A methionine on a helix lies at the centre of the binding site on this target, a bacterial TfoX C-terminal domain-containing protein. The binder was a 125-residue nanobody.

Target sequence: MSASTIQPFPEREREALLGIDNVGPAMVGFVEMLGIHGMSDLARADAAILRMRINAHLGEPRLNTMGEDALKAMIATARTYLNDQG

Starting nanobody sequence: QVQLQESGGGLVQAGGSLRLSCAASGRTISSDIIGWFRKAPGKEREFVAAIASSSRIPYYADSVKGRFAFSRDNAKNTVYLQMNSLKPEDTAVYYCVAESDEYDEDRGWVATLYWGQGTQVTVSS

Backbone model:
């Protein structure tokens, strides 16, 4: 995926994701590489499948079970974020 | 440890259908995350569809949603991708992939990806 096709999460959404203890800019970036840059799309994702897509995209095993747990937390945060909005 | 063999590719006119198969040997893949990716010339490899062992619900790339259907036959250790309403932009080599956690002596549990050899799908306009 080229840099010209990667879109970031909106700043408020990015800040919510970075508030998760085991989620840093690298994890948010991995999700953005897949073309997921909004809480609505993230909330509909599956953590195991995101893990496969990230590992396949990078061509090496970057994410293990701990990485998958971080993705689960990101998805849960996305769902809470959407529910808290009107 | 696992070998994946894709089949079912070919040349088809736009609007047509193909069914891809991915047969696994060496071990069962019922506990793996199983997926399909595709690679077109001049493009990066693209996610198409996958199913996690626990959910039984397939996930699809937006570009194929509603046109492609993923299925799994655990008794045959095989997964399928039914591709309908094919478009020229679906032209690619389609790869089956299996992902599982495996123990590495130096690194502990790591994801390991096993790729098939690919099958060519060509959709003419």
């Amino acid at each position: 995926m080229s840099a010209s096709t990667i879109q970031p999460f909106p700043e408020r959404e990015r800040e919510a994701l970075l508030g998760i203890d085991n989620v840093g800019p690298a994890m948010v970036g991995f999700v953005e590489m897949l073309g997921i840059h909004g809480m609505s799309d993230l909330a509909r994702a599956d953590a195991a499948i995101l893990r496969m897509r990230i590992n396949a995209h990078l061509g090496e095993p970057r994410l293990n079970t701990m990485g998958e747990d971080a993705l689960k937390a990101m998805i849960a945060t996305a769902r809470t974020y959407l529910n808290d909005q009107g | 440890q696992v070998q994946l063999q894709e089949s079912g590719g070919g040349l088809v006119q736009a609007g047509g259908s193909l069914r891809l198969s991915c047969a696994a040997s060496g071990r069962t893949i019922s506990s793996d995350i199983i997926g399909w990716f595709r690679k077109a010339p001049g493009k990066e490899r693209e996610f198409v569809a996958a199913i996690a062992s626990s959910s039984r619900i397939p996930y699809y790339a937006d570009s194929v949603k509603g046109r492609f259907a993923f299925s799994r036959d655990n008794a045959k250790n095989t997964v399928y991708l039914q591709m309908n309403s094919l478009k020229p932009e679906d032209t690619a080599v389609y790869y089956c992939v299996a992902e599982s956690d495996e123990y590495d002596e130096d690194r502990g549990w790591v994801a390991t990806l096993y790729w098939g050899q690919g099958t060519q799908v060509t959709v003419s306009s």

Residues are numbered sequentially along each chain, not by an antibody scheme. All structures and binding outcomes described here were computed; none was measured.

In the starting model, that methionine, target Met52, was surrounded by binder Ile33, Phe37, Val97 and Glu99. Binder Phe47, Ala50 and Tyr59 covered target Ile49, while binder Leu113 and Trp115 rested on target Ala56. Two acidic CDR3 residues, Glu99 and Asp101, formed salt bridges with target Arg51. Each variant was built on, and compared with, the best design so far, called the working design.

## Variant 1: position 33

Ile33Val, in CDR1, gave a predicted gain. Valine kept the isoleucine's packing against target Ala48 and Met52, and binder Phe37 gained contact with target Arg53. The shorter side chain may have let the surfaces settle together more closely. This variant became the working design.

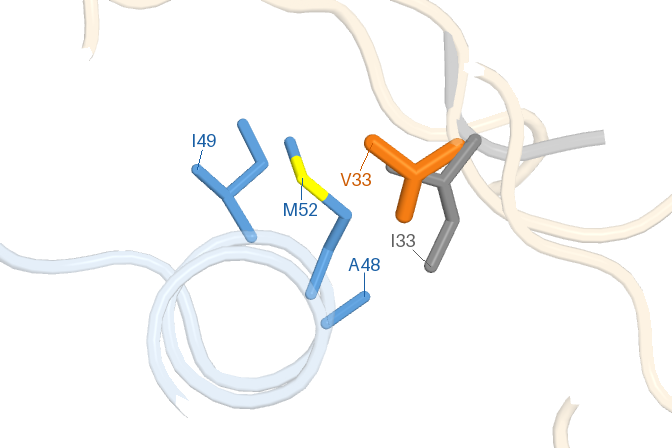
Ile33Val beside target Ala48, Ile49 and Met52, with the old side chain gray, the new one orange and target residues blue. Each close-up shows one of several predicted models, with close polar atoms joined by dashes; a bond that most other predictions lack is treated as absent in the text.

## Variant 2: positions 101, 111 and 113

Together, the CDR3 substitutions Asp101Gln, Ala111Leu and Leu113Gly were predicted to weaken binding. Neutral Gln101 hydrogen-bonded to target Thr65 but lacked the salt bridge to Arg51. Leu111 packed against that arginine, whereas Gly113 gave up the leucine's contacts with target Asn55 and Ala56. Either the lost charge or the lost packing could have been responsible. The variant was discarded.

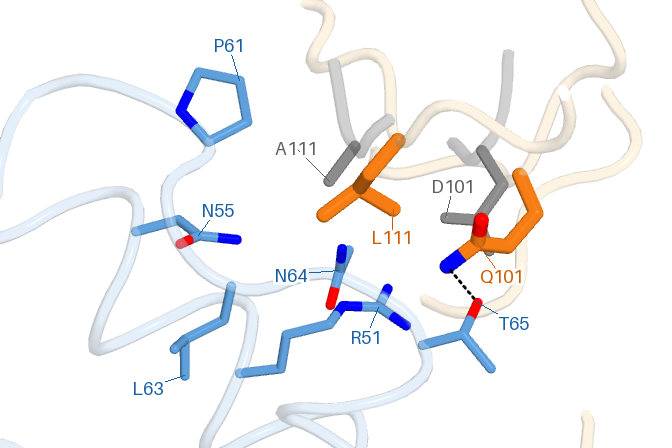
Ala111Leu and Asp101Gln with target Arg51, Asn55, Pro61, Leu63, Asn64 and Thr65.

## Variant 3: positions 33, 52 and 113

The combination of Val33Thr, Ala52Ser and Leu113Met outperformed the working design in silico. Thr33 stayed on target Met52 but no longer packed on Ala48, and binder Ser52, in CDR2, only grazed the target. Met113 kept the leucine's contacts and also reached target Pro61. New hydrogen bonds joined binder Glu99 and Asp101 to the backbone of target Met52 and Thr65, respectively, and the backbone of binder Trp109 to target Asn64. CDR3 may have been better seated, though no single substitution could be credited. All three were carried forward.

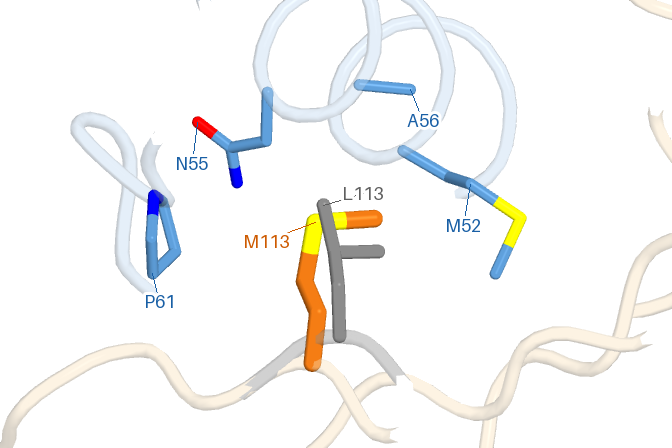
Leu113Met with target Met52, Asn55, Ala56 and Pro61.

## Variant 4: position 50

Ala50Met, in CDR2, caused a large predicted loss. Alanine had packed on target Ile49; methionine also reached Ala48 and Met52, but binder Glu99 lost its hydrogen bond to the target Met52 backbone. The long side chain probably crowded an already filled part of the interface. Ala50 was kept.

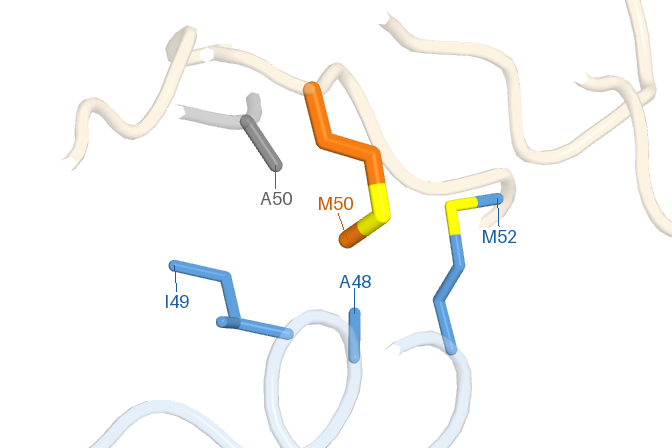
Ala50Met with target Ala48, Ile49 and Met52.

## Variant 5: positions 100 and 112

Ser100Tyr and Thr112Ala, both in CDR3, were jointly predicted to strengthen binding. Before and after, position 100 barely reached target Arg51 and position 112 only brushed target Pro61, so the contacts did not explain the result. An effect on the loop's own shape was possible. Both substitutions entered the working design.

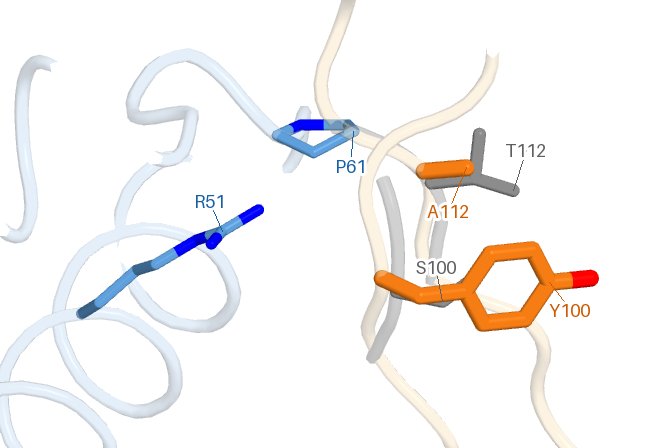
Ser100Tyr and Thr112Ala with target Arg51 and Pro61.

## Variant 6: position 54

Ser54Tyr left predicted binding essentially unchanged. The CDR2 serine had sat at the fringe of target Asp46, Ala48 and Glu68, and the tyrosine extended to pack on target Lys72. This peripheral contact apparently added little, and serine was retained.

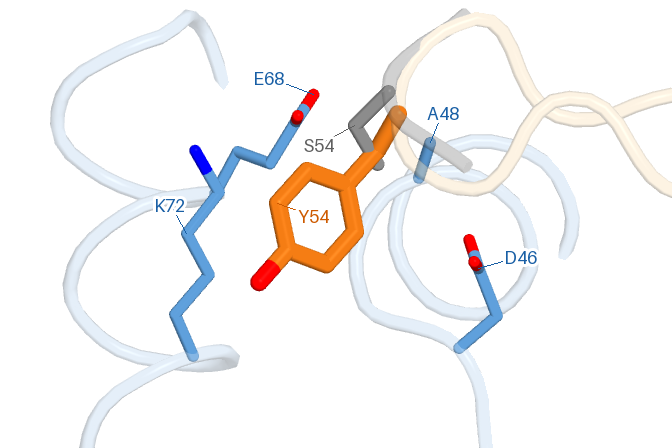
Ser54Tyr with target Asp46, Ala48, Glu68 and Lys72.

## Variant 7: positions 102 and 113

With Glu102Arg and Met113Leu, the design performed about as well as before in silico. Position 102 made no lasting target contact with either charge. Leu113 covered target Asn55, Ala56 and Pro61, as methionine had, and added Met52, suggesting that either hydrophobic side chain suited this patch. Neither substitution was adopted.

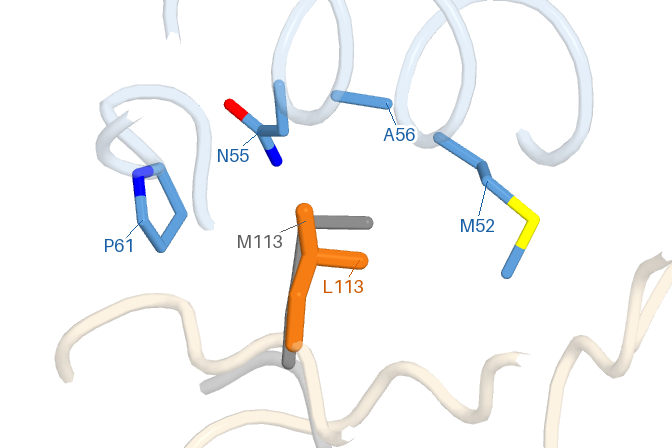
Met113Leu with target Met52, Asn55, Ala56 and Pro61.

## Variant 8: positions 35 and 101

Gly35Lys with Asp101Asn produced a large predicted loss. The complex could not be modelled reliably, so new contacts were unknown. Binder Gly35 had lain just short of target Met52, where a long, charged side chain would probably fit poorly. Asn101 lacked the charge with which aspartate had paired with target Arg51. The working design stood.

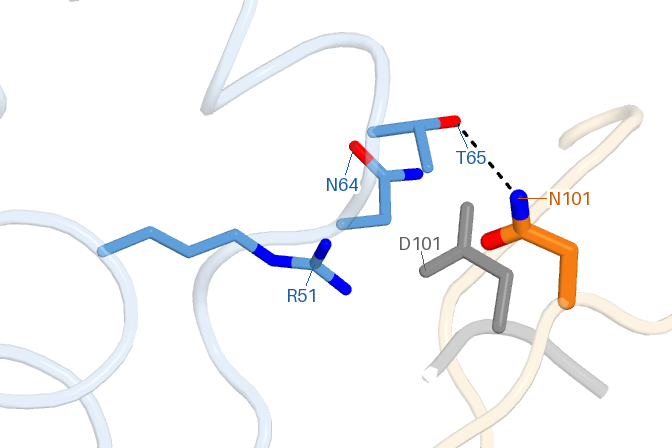
Asp101Asn with target Arg51, Asn64 and Thr65.

## Variant 9: positions 35, 54 and 59

A variant carrying Gly35His, Ser54Thr and Tyr59Glu greatly underperformed in silico. Again, no dependable binding arrangement emerged. Histidine added bulk near target Met52, while Ser54Thr was a modest change at the rim. Tyr59Glu replaced a ring that had packed on target Asp46 and Ile49 with a carboxylate, which Asp46 might repel. The set was dropped.

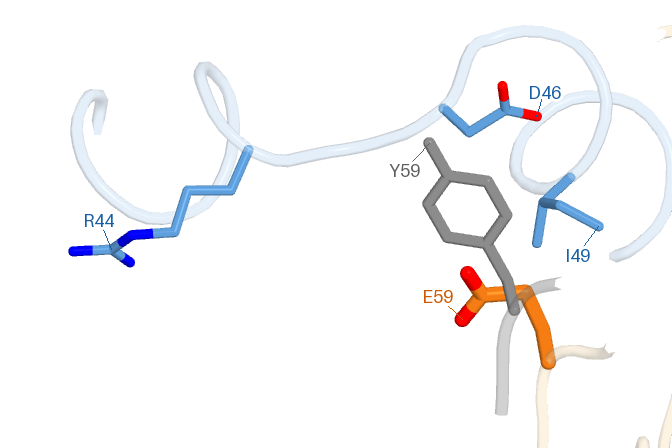
Tyr59Glu with target Arg44, Asp46 and Ile49.

## Variant 10: positions 35 and 101

Pairing Gly35Tyr with Asp101Asn was predicted to weaken binding sharply. The nanobody's placement was once more uncertain, as it had been with lysine or histidine at position 35. This pattern suggested little room for a large side chain near target Met52. However, Gly35 was never changed alone, and removing the Asp101 charge may also have contributed. Both original residues were kept.

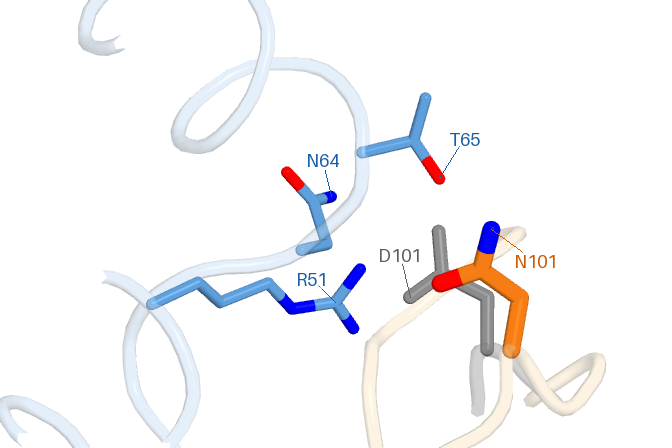
Asp101Asn with target Arg51, Asn64 and Thr65, with the variant laid onto the earlier design's pose.

## Variant 11: positions 33, 59 and 112

Thr33Phe, Tyr59His and Ala112Met together gave a predicted loss. Phe33 spread from target Met52 onto Ala48 and Ile49, His59 preserved the tyrosine's packing partners, and Met112 remained marginal. Elsewhere, binder Ser52 lost its packing on target Ile49, and the hydrogen bonds from binder Ser55 to target Asp46 and from binder Glu99 to the target Met52 backbone disappeared. The ring at position 33 may have displaced its neighbours. None of the three was retained.

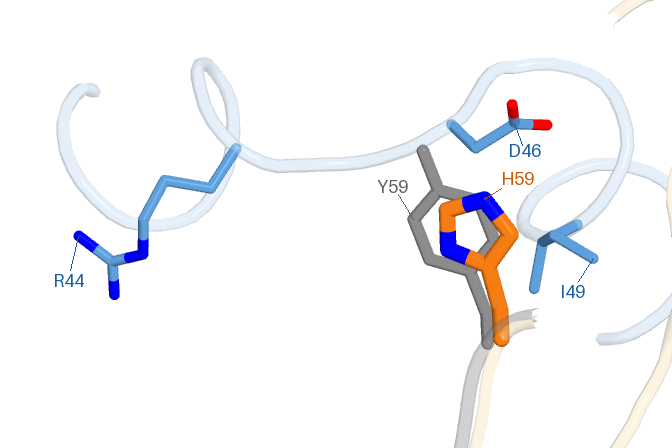
Tyr59His with target Arg44, Asp46 and Ile49.

## Variant 12: positions 33, 55 and 97

Introducing Thr33Tyr, Ser55His and Val97Trp led to a large predicted loss. Each new residue made additional contacts: Tyr33 packed on target Arg51 and hydrogen-bonded to Glu68, His55 added packing to its hydrogen bond with target Asp46, and Trp97 extended from target Met52 to Ala56. Yet binder Phe37, Ser52 and Glu99 lost their packing on target Met52, Ile49 and Arg51, respectively. Bulky rings around the central methionine probably disturbed the existing fit. The working design was unchanged.

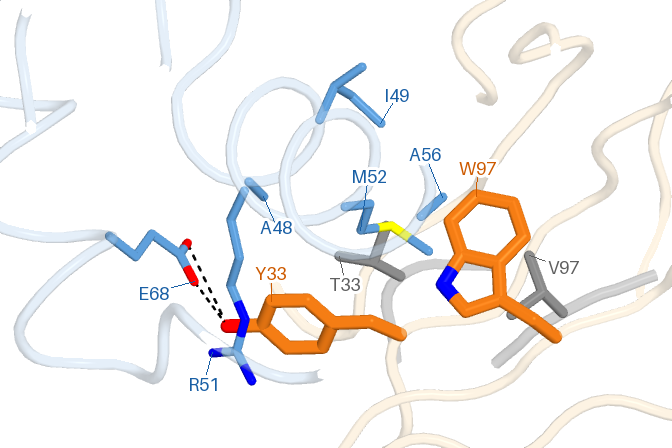
Thr33Tyr and Val97Trp with target Ala48, Ile49, Arg51, Met52, Ala56 and Glu68.

## Variant 13: positions 34, 54 and 100

Ile34Tyr, Ser54His and Tyr100Ala, taken together, underperformed in silico. All three positions had little target contact before or after. Binder Ala50 gained packing on target Ile49, but binder Ser52 lost both its contact with that residue and its hydrogen bond to target Asp46. The effect was presumably indirect, and the variant was set aside.

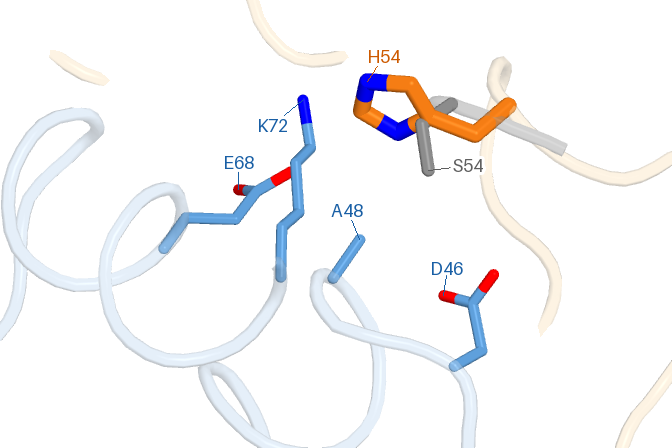
Ser54His with target Asp46, Ala48, Glu68 and Lys72.

## Variant 14: position 111

Ala111Pro was neutral for predicted binding. Proline kept the alanine's packing on target Pro61 and Asn64 and added Arg62 and Leu63. The compact ring seemed to fit against this target loop without offering an advantage, so alanine stayed.

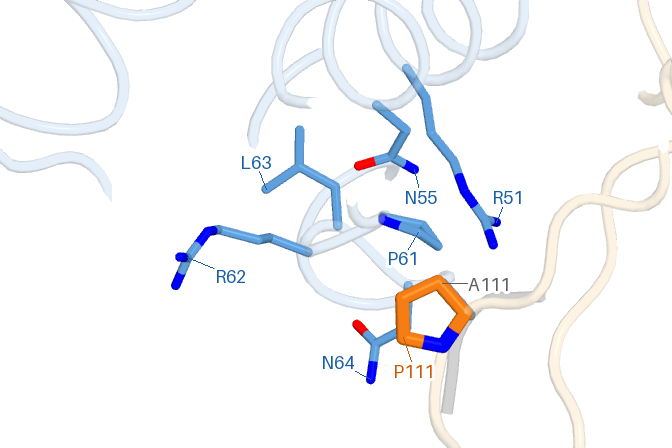
Ala111Pro with target Arg51, Asn55 and the loop from Pro61 to Asn64.

## Variant 15: position 50

Ala50Gly made no appreciable difference to predicted binding. By this stage alanine only skimmed target Ile49 and Met52; glycine remained loosely near Ile49, and binder Ser52 lost its packing there. Given the result with methionine, small size appeared to matter more here than direct contact. Glycine was not adopted.

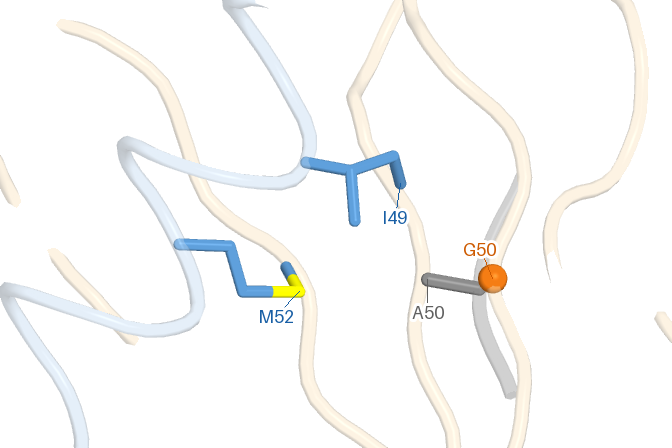
Ala50Gly with target Ile49 and Met52.

## Variant 16: position 111

Ala111Phe was predicted to weaken binding. Phenylalanine kept contact with target Asn64 but not Pro61. Binder Asp101 lost its packing on target Asn64 and a hydrogen bond to Thr65, and the backbone of binder Trp109 no longer bonded to target Asn64. Unlike proline, the large ring may have pushed CDR3 away from the target loop. Ala111 was retained.

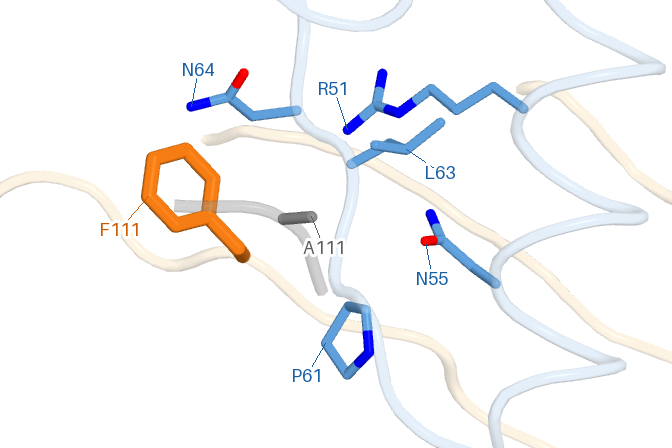
Ala111Phe with target Arg51, Asn55, Pro61, Leu63 and Asn64.

## The final design and the target's preferences

Variant 5 was the best overall, with a confidently modelled interface and a large predicted gain over the starting nanobody. It carried Ile33Thr, Ala52Ser, Ser100Tyr, Thr112Ala and Leu113Met.

Final sequence: QVQLQESGGGLVQAGGSLRLSCAASGRTISSDTIGWFRKAPGKEREFVAAISSSSRIPYYADSVKGRFAFSRDNAKNTVYLQMNSLKPEDTAVYYCVAEYDEYDEDRGWVAAMYWGQGTQVTVSS

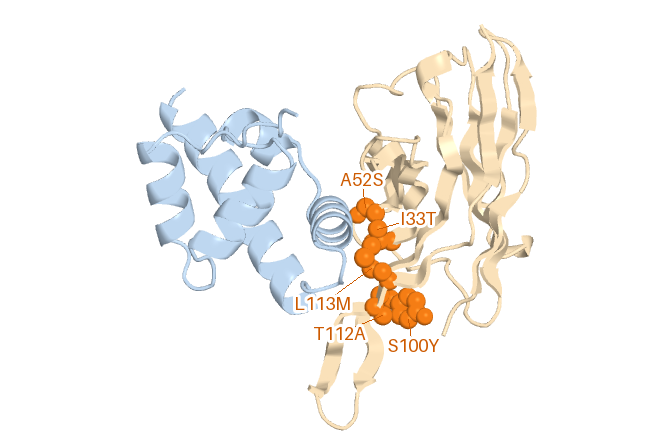
The final complex, with the target pale blue, the binder pale orange and side chains that differ from the start as orange spheres.

The predictions favored a close, uncrowded fit around target Met52: valine or threonine at binder position 33, the existing Phe37 and Val97, glycine at 35, and alanine or glycine at 50. Binder Phe47 and Tyr59 supplied aromatic packing on target Ile49, while Ser52 and Ser55 hydrogen-bonded to target Asp46.

In CDR3, the favored designs kept acidic Glu99 and Asp101 against target Arg51, with hydrogen bonds to target Asn55 and Thr65. Position 111 suited a compact alanine or proline, and position 113 a methionine or leucine over target Asn55, Ala56 and Pro61, with binder Trp115 also on Ala56.

The predictions argued against methionine at binder position 50 and phenylalanine at 111. On evidence from combined substitutions only, they also disfavored large side chains at 33, 35 and 97, a neutral residue at 101, glutamate at 59 and glycine at 113. Added bulk that made new contacts at the expense of the existing packing and hydrogen bonds was consistently accompanied by a predicted loss.